Q: What are the target and the starting design?

Target, a MerR family transcriptional regulator from Actinomycetes: MTTPRYVLARRPGMQLDDFAKRCALHPDMVRRLVALGLVACQQDARGDLRFEPSALLTVGRIQRLRTGLGLNYAAIGLVLDLLDHIEELESDSRRRRASRWTSTS

Starting design, a 93-residue minibinder: SEEEFFKRALLRVARRLVEILRRIRREAREEGDEERLRFVAYPFGFIIAILAVNSGRYSDEEVERLFDKAVRLAYSDPEEYERLFEELARPYQ

Here is the predicted structure of the unmutated complex.
């Protein structure tokens, strides 16, 4: 009997060493990114850090901001916050435009 | 140099983001949406803070004051915001 994976038990996240290897970063640098609030992680039952696959995308974005714009990590944190705000504003604009077209004559 | 390349790249991105935010602010103003108009002011503030922090020329307290000022100006006095932006942009030119 196979269990449907549609409402999955999620796989445990990557361990720190594996995550750091995939990012091409020393584990100490990953710990620093977590401490700076730039990368999210969870702790498993043993207290070890676990990283979801989406965190790889976040590190990739951080790396591109560093290499493309030469930003320090404090500035990168502000950029990530800025992008979150802009995304919220654009999402609201889409809802407003859709509502306007359905109710306007 | 590599440093000059990054300075120009960051400034170009910052100017583009200001353009996008001006459009959103204009739309909010045209719709009479005061809450959205106040909310869009914060991204304008973040742009000033990013330039200030990345320049390395400002203390944390100075950055906080610049952010607060930028938010106020973005909402109440867009021409003065533009002057503040050009002031913060100067090290990048």

How does one sit on the other?

A: The binder's first two helices lie along a mostly helical stretch of the target. Helix 2 covers a nonpolar strip that includes target Leu78, Leu82 and Leu89, while helix 1 reaches from the loop at target Gly70 to the charged region around Arg96. Binder residues discussed here are numbered 54 or lower, and target residues 66 or higher. The structures are computed rather than measured, as is every verdict on how a replacement affects binding.

Q: What happens with valine 40 to glutamate and phenylalanine 46 to alanine?

A: The modelled interaction gets much weaker. In helix 2, Val40 rests on target Leu89, and Phe46 covers Leu78, Asp81, Leu82 and His85. This candidate cannot be placed reliably. Charge beside a leucine and lost nonpolar bulk are both plausible causes.

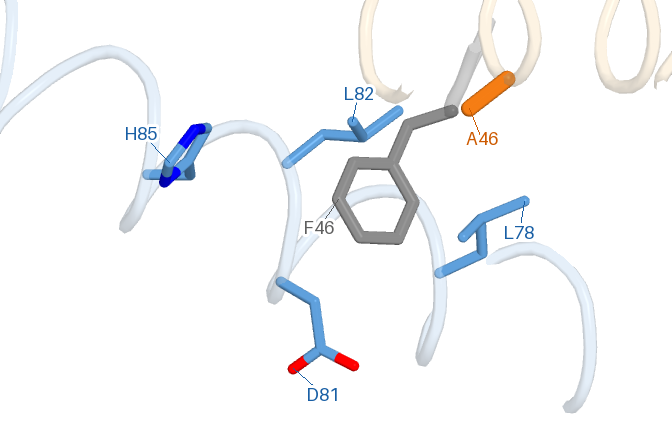
Phenylalanine 46 to alanine, with the old side chain gray, the new one orange, and target Leu78, Asp81, Leu82 and His85 blue. Here and below, any dashes link polar atoms that lie close in one sampled model; only those that persist from model to model count as bonds in the text.

Q: And phenylalanine 6 to isoleucine with leucine 10 to tyrosine?

A: That pair underperforms in silico. In helix 1, Phe6 lies along target Thr67 to Gly70, and Leu10 meets Leu71. The new shapes may suit this turn poorly, but their contacts are uncertain.

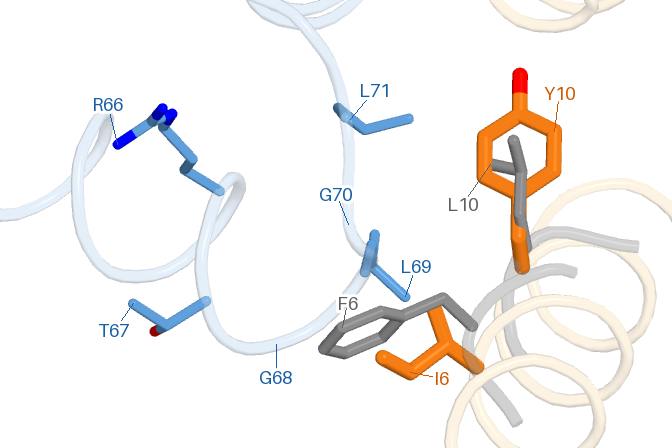
Phenylalanine 6 to isoleucine and leucine 10 to tyrosine, beside target Arg66 to Leu71.

Q: How does proline 43 to histidine fare?

A: It is inferior by the score. Pro43, in helix 2, nestles against target Leu82 and His85. No dependable arrangement emerges for histidine, whose larger, polar ring may not fit there.

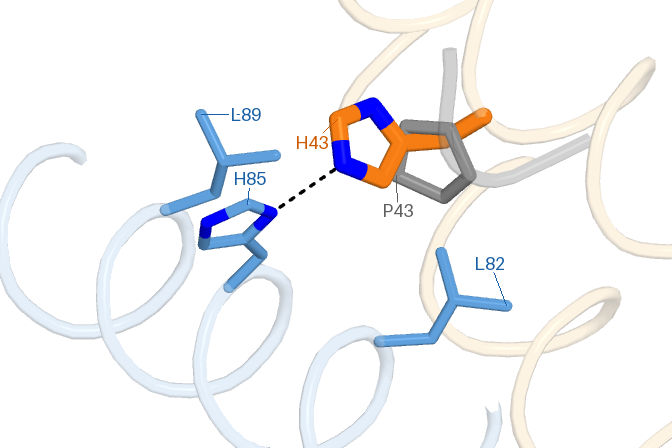
Proline 43 to histidine, near target Leu82, His85 and Leu89.

Q: What about leucine 10 to methionine?

A: The modelled interaction is essentially unchanged, so leucine stays. Methionine touches target Leu71 as leucine does, suggesting that a similarly sized nonpolar chain serves equally well. Binder Arg23 also loses its proximity to the like-charged target Arg97, without evident benefit.

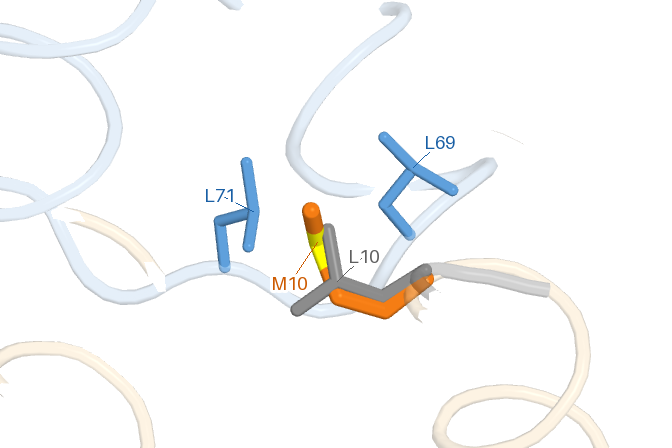
Leucine 10 to methionine, with target Leu69 and Leu71.

Q: And leucine 10 to tryptophan with valine 13 to tryptophan?

A: Predicted binding weakens. Leu10 originally meets target Leu71, while Val13, a turn further along, only grazes Leu69. Two bulky rings may crowd this corner, though without a trustworthy placement neither can be singled out.

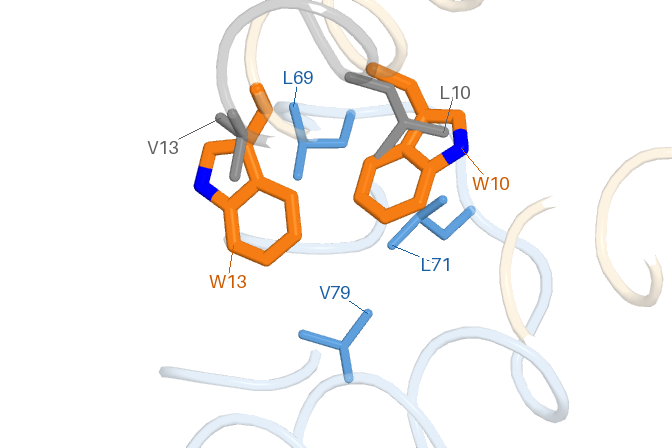
Leucine 10 and valine 13 to tryptophan, near target Leu69, Leu71 and Val79.

Q: What does valine 53 to phenylalanine do?

A: It underperforms the starting design in silico. Val53, in helix 2, fits against target Ala74, Ala75 and Leu78. The ring's position is unresolved, but alanines let helices approach closely, which probably leaves it little room.

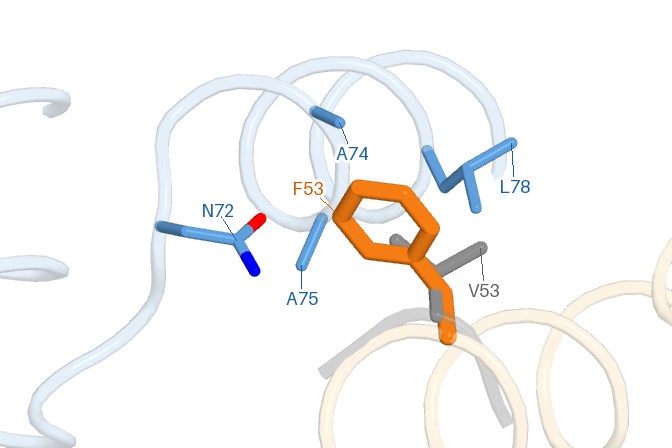
Valine 53 to phenylalanine, laid onto the earlier pose beside target Ala74, Ala75 and Leu78.

Q: How about arginine 36 to glutamate?

A: This candidate is far inferior by the score. Arg36, in helix 2, forms a salt bridge with target Asp92 and a hydrogen bond to Ser93, despite lying near Arg96. Glutamate yields no credible complex, and repulsion from Asp92 may outweigh any attraction to Arg96.

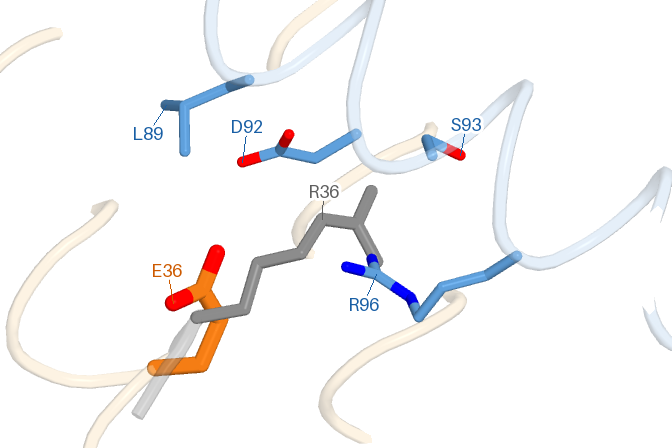
Arginine 36 to glutamate, among target Asp92, Ser93 and Arg96.

Q: And aspartate 33 to asparagine with proline 43 to alanine?

A: The modelled interaction weakens sharply. Asp33, in a binder loop, pairs with target Arg96, and Pro43 touches Leu82 and His85. Asparagine removes the charge and alanine removes the ring. Either could matter, and the resulting geometry is uncertain.

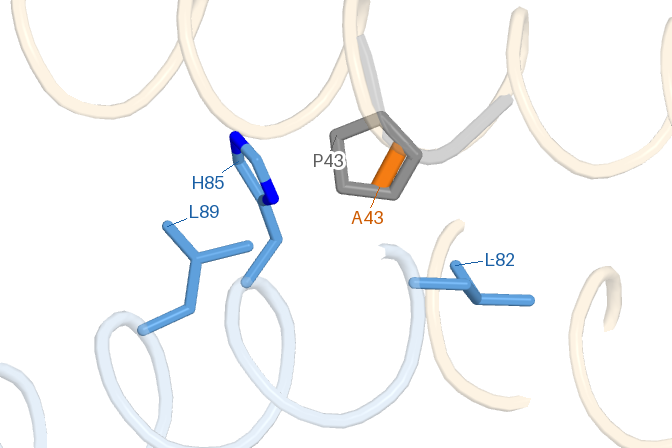
Proline 43 to alanine, overlaid on the earlier pose with target Leu82, His85 and Leu89.

Q: What comes of glutamate 27 to asparagine and glutamate 31 to tryptophan?

A: Together they underperform in silico. In helix 1, Glu27 only brushes target Ser93, whereas Glu31 forms salt bridges with Arg96 and Arg100. Losing those bridges seems the likelier cause, although the replacements are not separated and their contacts are unresolved.

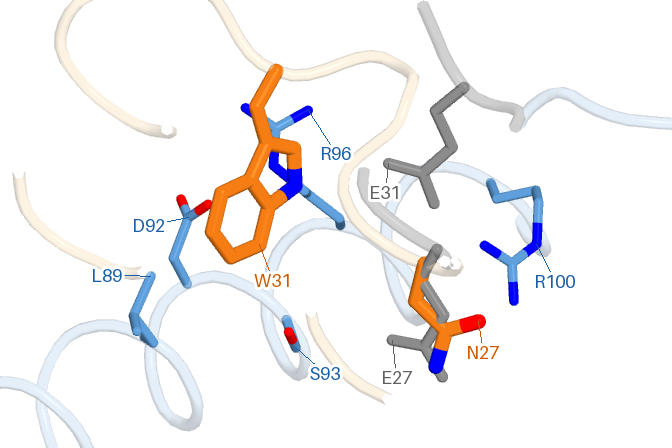
Glutamate 27 to asparagine and glutamate 31 to tryptophan, on the earlier pose near target Ser93, Arg96 and Arg100.

Q: What about valine 53 to tyrosine?

A: It is inferior by the score. Valine's fit against target Ala74, Ala75 and Leu78 gives way to an uncertain placement. As with phenylalanine, the ring is probably too large.

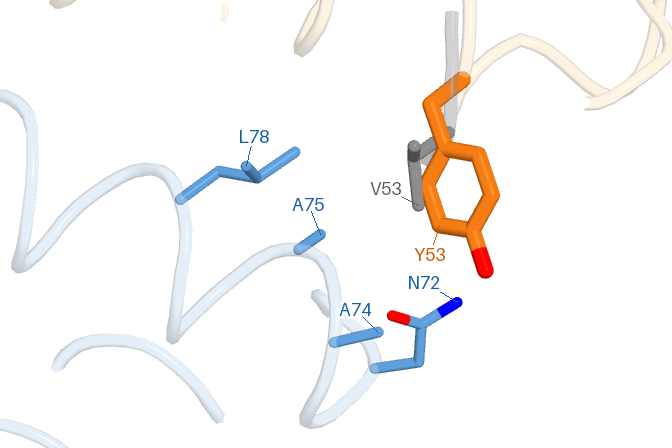
Valine 53 to tyrosine, facing target Asn72, Ala74, Ala75 and Leu78.

Q: And isoleucine 20 to aspartate?

A: Predicted binding gets much weaker. Ile20 hardly reaches target Glu90 and the candidate has no reliable placement, so contacts explain little. Aspartate might repel Glu90 or destabilize helix 1.

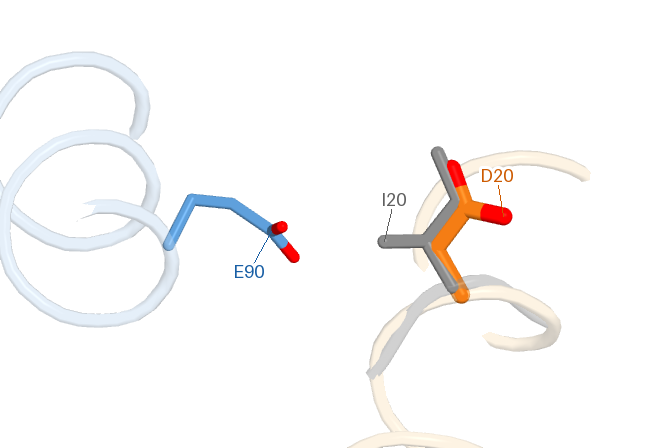
Isoleucine 20 to aspartate, superimposed on the earlier pose near target Glu90.

Q: How does phenylalanine 46 to leucine compare?

A: The modelled interaction gets stronger, making this the best design so far. Leucine keeps target Asp81 and Leu82 but gives up Leu78 and His85. Meanwhile, binder Tyr42 gains contact with His85, and Arg36 hydrogen-bonds to the backbone of target Leu89. A smaller side chain that remains nonpolar may let helix 2 settle better.

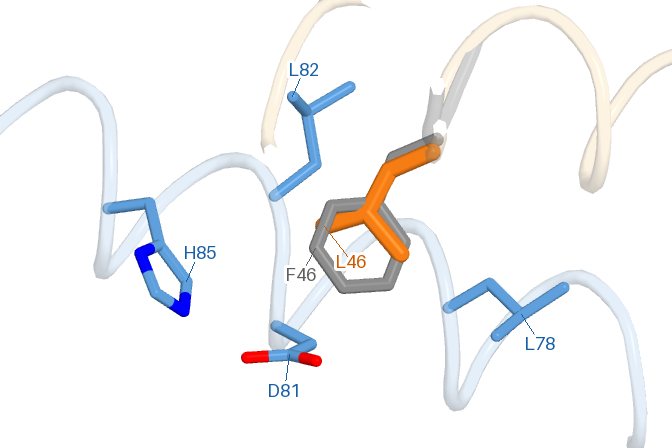
Phenylalanine 46 to leucine, with target Leu78, Asp81, Leu82 and His85.

Q: With Leu46 carried forward, what about glutamate 31 to arginine and alanine 49 to threonine?

A: The candidate underperforms badly in silico. Glu31 pairs with target Arg96 and Arg100, while Ala49 only skims Leu78. The new contacts are unclear. Repulsion among arginines is a reasonable inference, though threonine may contribute.

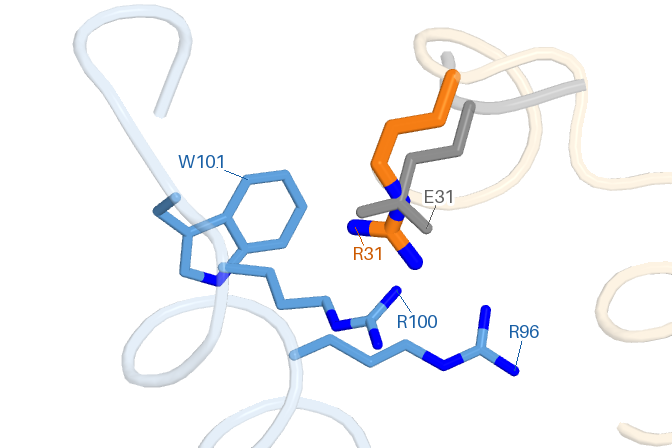
Glutamate 31 to arginine, near target Arg96, Arg100 and Trp101.

Q: And aspartate 33 to tryptophan with leucine 46 to valine?

A: That is far inferior by the score, with no convincing arrangement. Tryptophan cannot replace the salt bridge to target Arg96. Valine, shorter and less suited to a helix, may miss leucine's contacts with Asp81 and Leu82. Their separate costs are unknown.

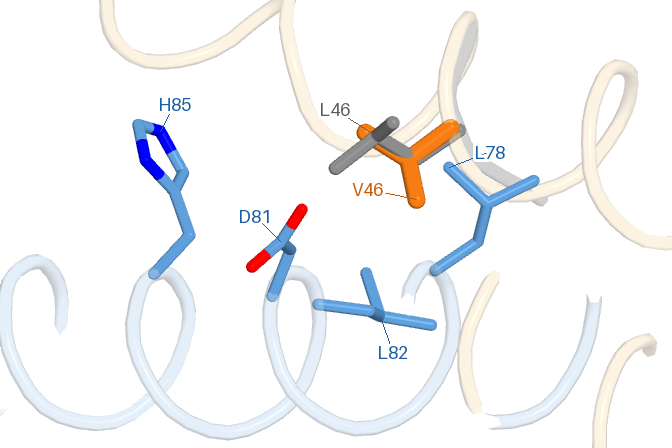
Leucine 46 to valine, beside target Leu78, Asp81, Leu82 and His85.

Q: What follows from isoleucine 50 to lysine?

A: A much weaker modelled interaction. Ile50, in helix 2, sits against target Leu78, Val79 and Leu82. Lysine's position is uncertain, but burying a charge in that nonpolar patch would probably be costly.

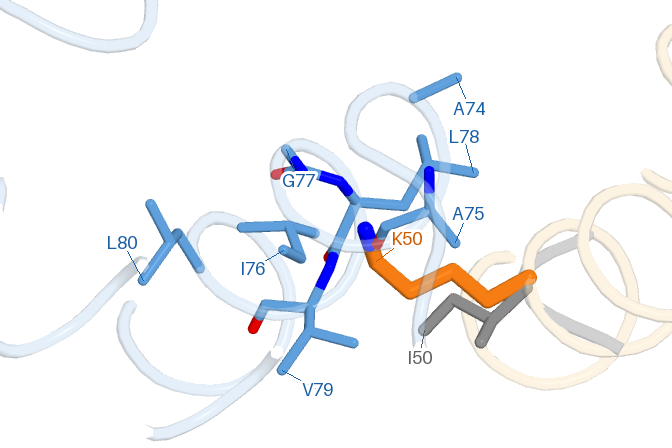
Isoleucine 50 to lysine, laid onto the earlier pose along target Ala74 to Leu80.

Q: How about leucine 21 to tyrosine and tyrosine 42 to arginine?

A: They underperform the best design so far in silico. Leu21 touches target Ile86, and tyrosine adds Leu82, Leu89 and a hydrogen bond to the Ile86 backbone. Arg42 retains the contact with target His85. However, binder Arg23 loses its salt bridge to Glu90, Arg36 its hydrogen bond to Leu89, and Ile47 its contact with Leu82. The local gains seem to come at the expense of the wider fit.

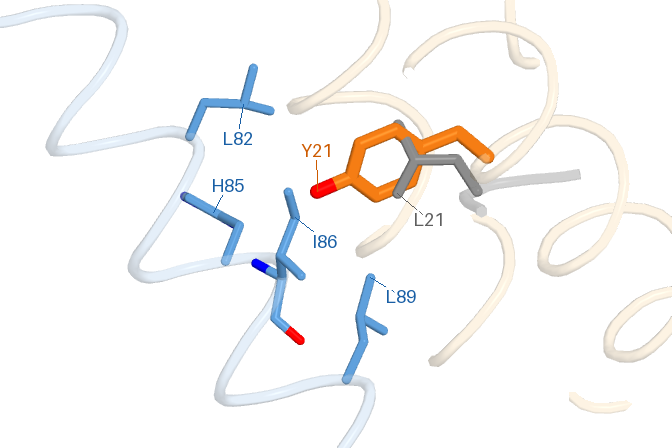
Leucine 21 to tyrosine, among target Leu82, His85, Ile86 and Leu89.

Q: What does phenylalanine 6 to glutamine do?

A: It is superior by the score and is carried forward. Glutamine still lies against target Leu69 and Gly70, drops the Gly68 contact, and hydrogen-bonds to the backbone of Thr67. Backbone groups near a helix end often lack partners, which may explain why an amide suits this spot.

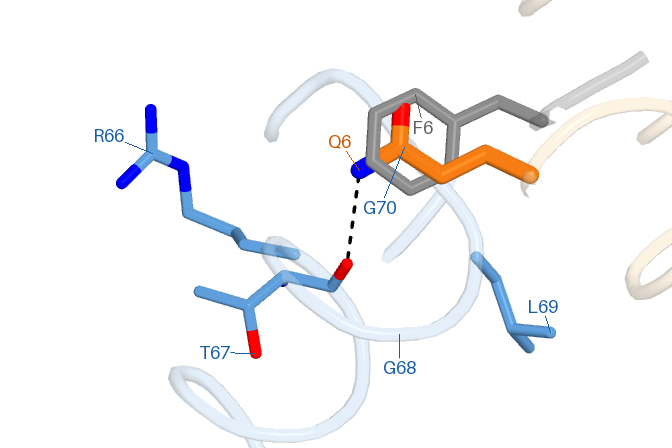
Phenylalanine 6 to glutamine, alongside target Arg66 to Gly70.

Q: And valine 13 to phenylalanine with leucine 17 to arginine?

A: The modelled interaction strengthens, and both replacements are kept. Where valine scarcely reaches target Leu69, Phe13 meets Leu69, Val79 and Leu83. Arg17 keeps leucine's contact with Ile86 and adds Leu82, presumably through its long hydrocarbon stem. Binder Asn54 gains a hydrogen bond to the Gly70 backbone, Arg23 is no longer near target Arg97, and Ile24 loses Glu90. Fuller nonpolar coverage may explain the gain, but neither replacement can take sole credit.

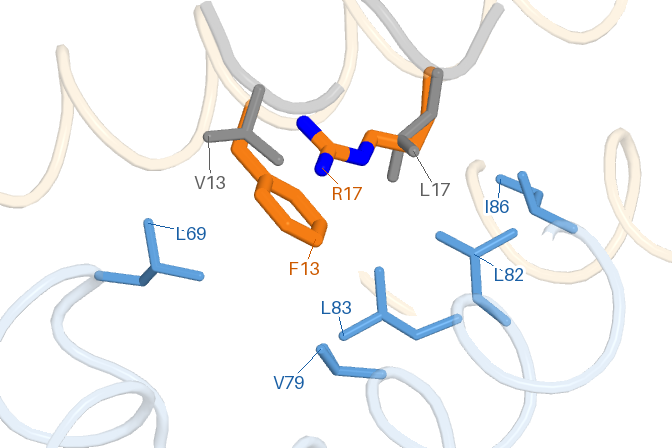
Valine 13 to phenylalanine and leucine 17 to arginine, with target Leu69, Val79, Leu82, Leu83 and Ile86.

Q: What about phenylalanine 39 to arginine?

A: It is about level by the score, so phenylalanine stays. Arginine keeps the contact with target Leu89 and adds a salt bridge to Asp92, but approaches the like-charged Arg96. Binder Arg36 loses its hydrogen bonds to Leu89 and Ser93, while Glu27 gains one to Ser93. These and other shifts appear to cancel.

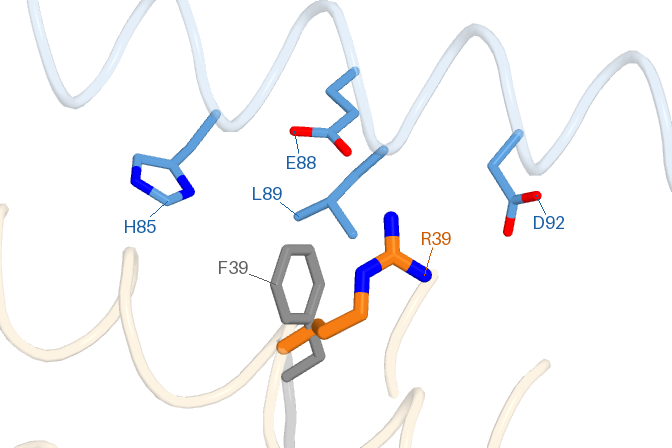
Phenylalanine 39 to arginine, near target His85, Glu88, Leu89 and Asp92.

Q: Which design ranks highest overall?

A: The one combining Gln6, Phe13, Arg17 and Leu46. It far outperforms the start in silico, and its interface is predicted with confidence.

Its sequence: SEEEFQKRALLRFARRRVEILRRIRREAREEGDEERLRFVAYPFGLIIAILAVNSGRYSDEEVERLFDKAVRLAYSDPEEYERLFEELARPYQ

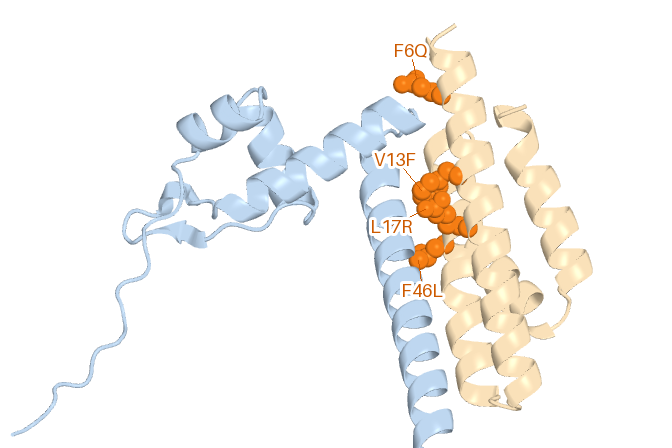
The whole final complex, with the target pale blue, the binder pale orange, and side chains that differ from the start as orange spheres.

Q: What does this target want from a binder?

A: The predictions favor a nonpolar center with polar anchors at both ends. In the center, binder Leu46, Ile47 and Ile50 gather around target Leu82, while Ile24, Phe39 and Val40 cover Leu89. Phe13 and Arg17, as a pair, extend that coverage. Proline suits position 43, compact valine position 53, and leucine or methionine position 10.

At one end, the amides of binder Gln6 and Asn54 hydrogen-bond to target backbone. At the other, acidic Glu31 and Asp33 face target arginines, and basic Arg36 pairs with Asp92.

The predictions disfavor candidates that remove or reverse those charges, put aspartate at 20 or lysine at 50, or place aromatic rings at 43 or 53. Going smaller than leucine at 46 also looks risky, though that evidence comes only from paired replacements.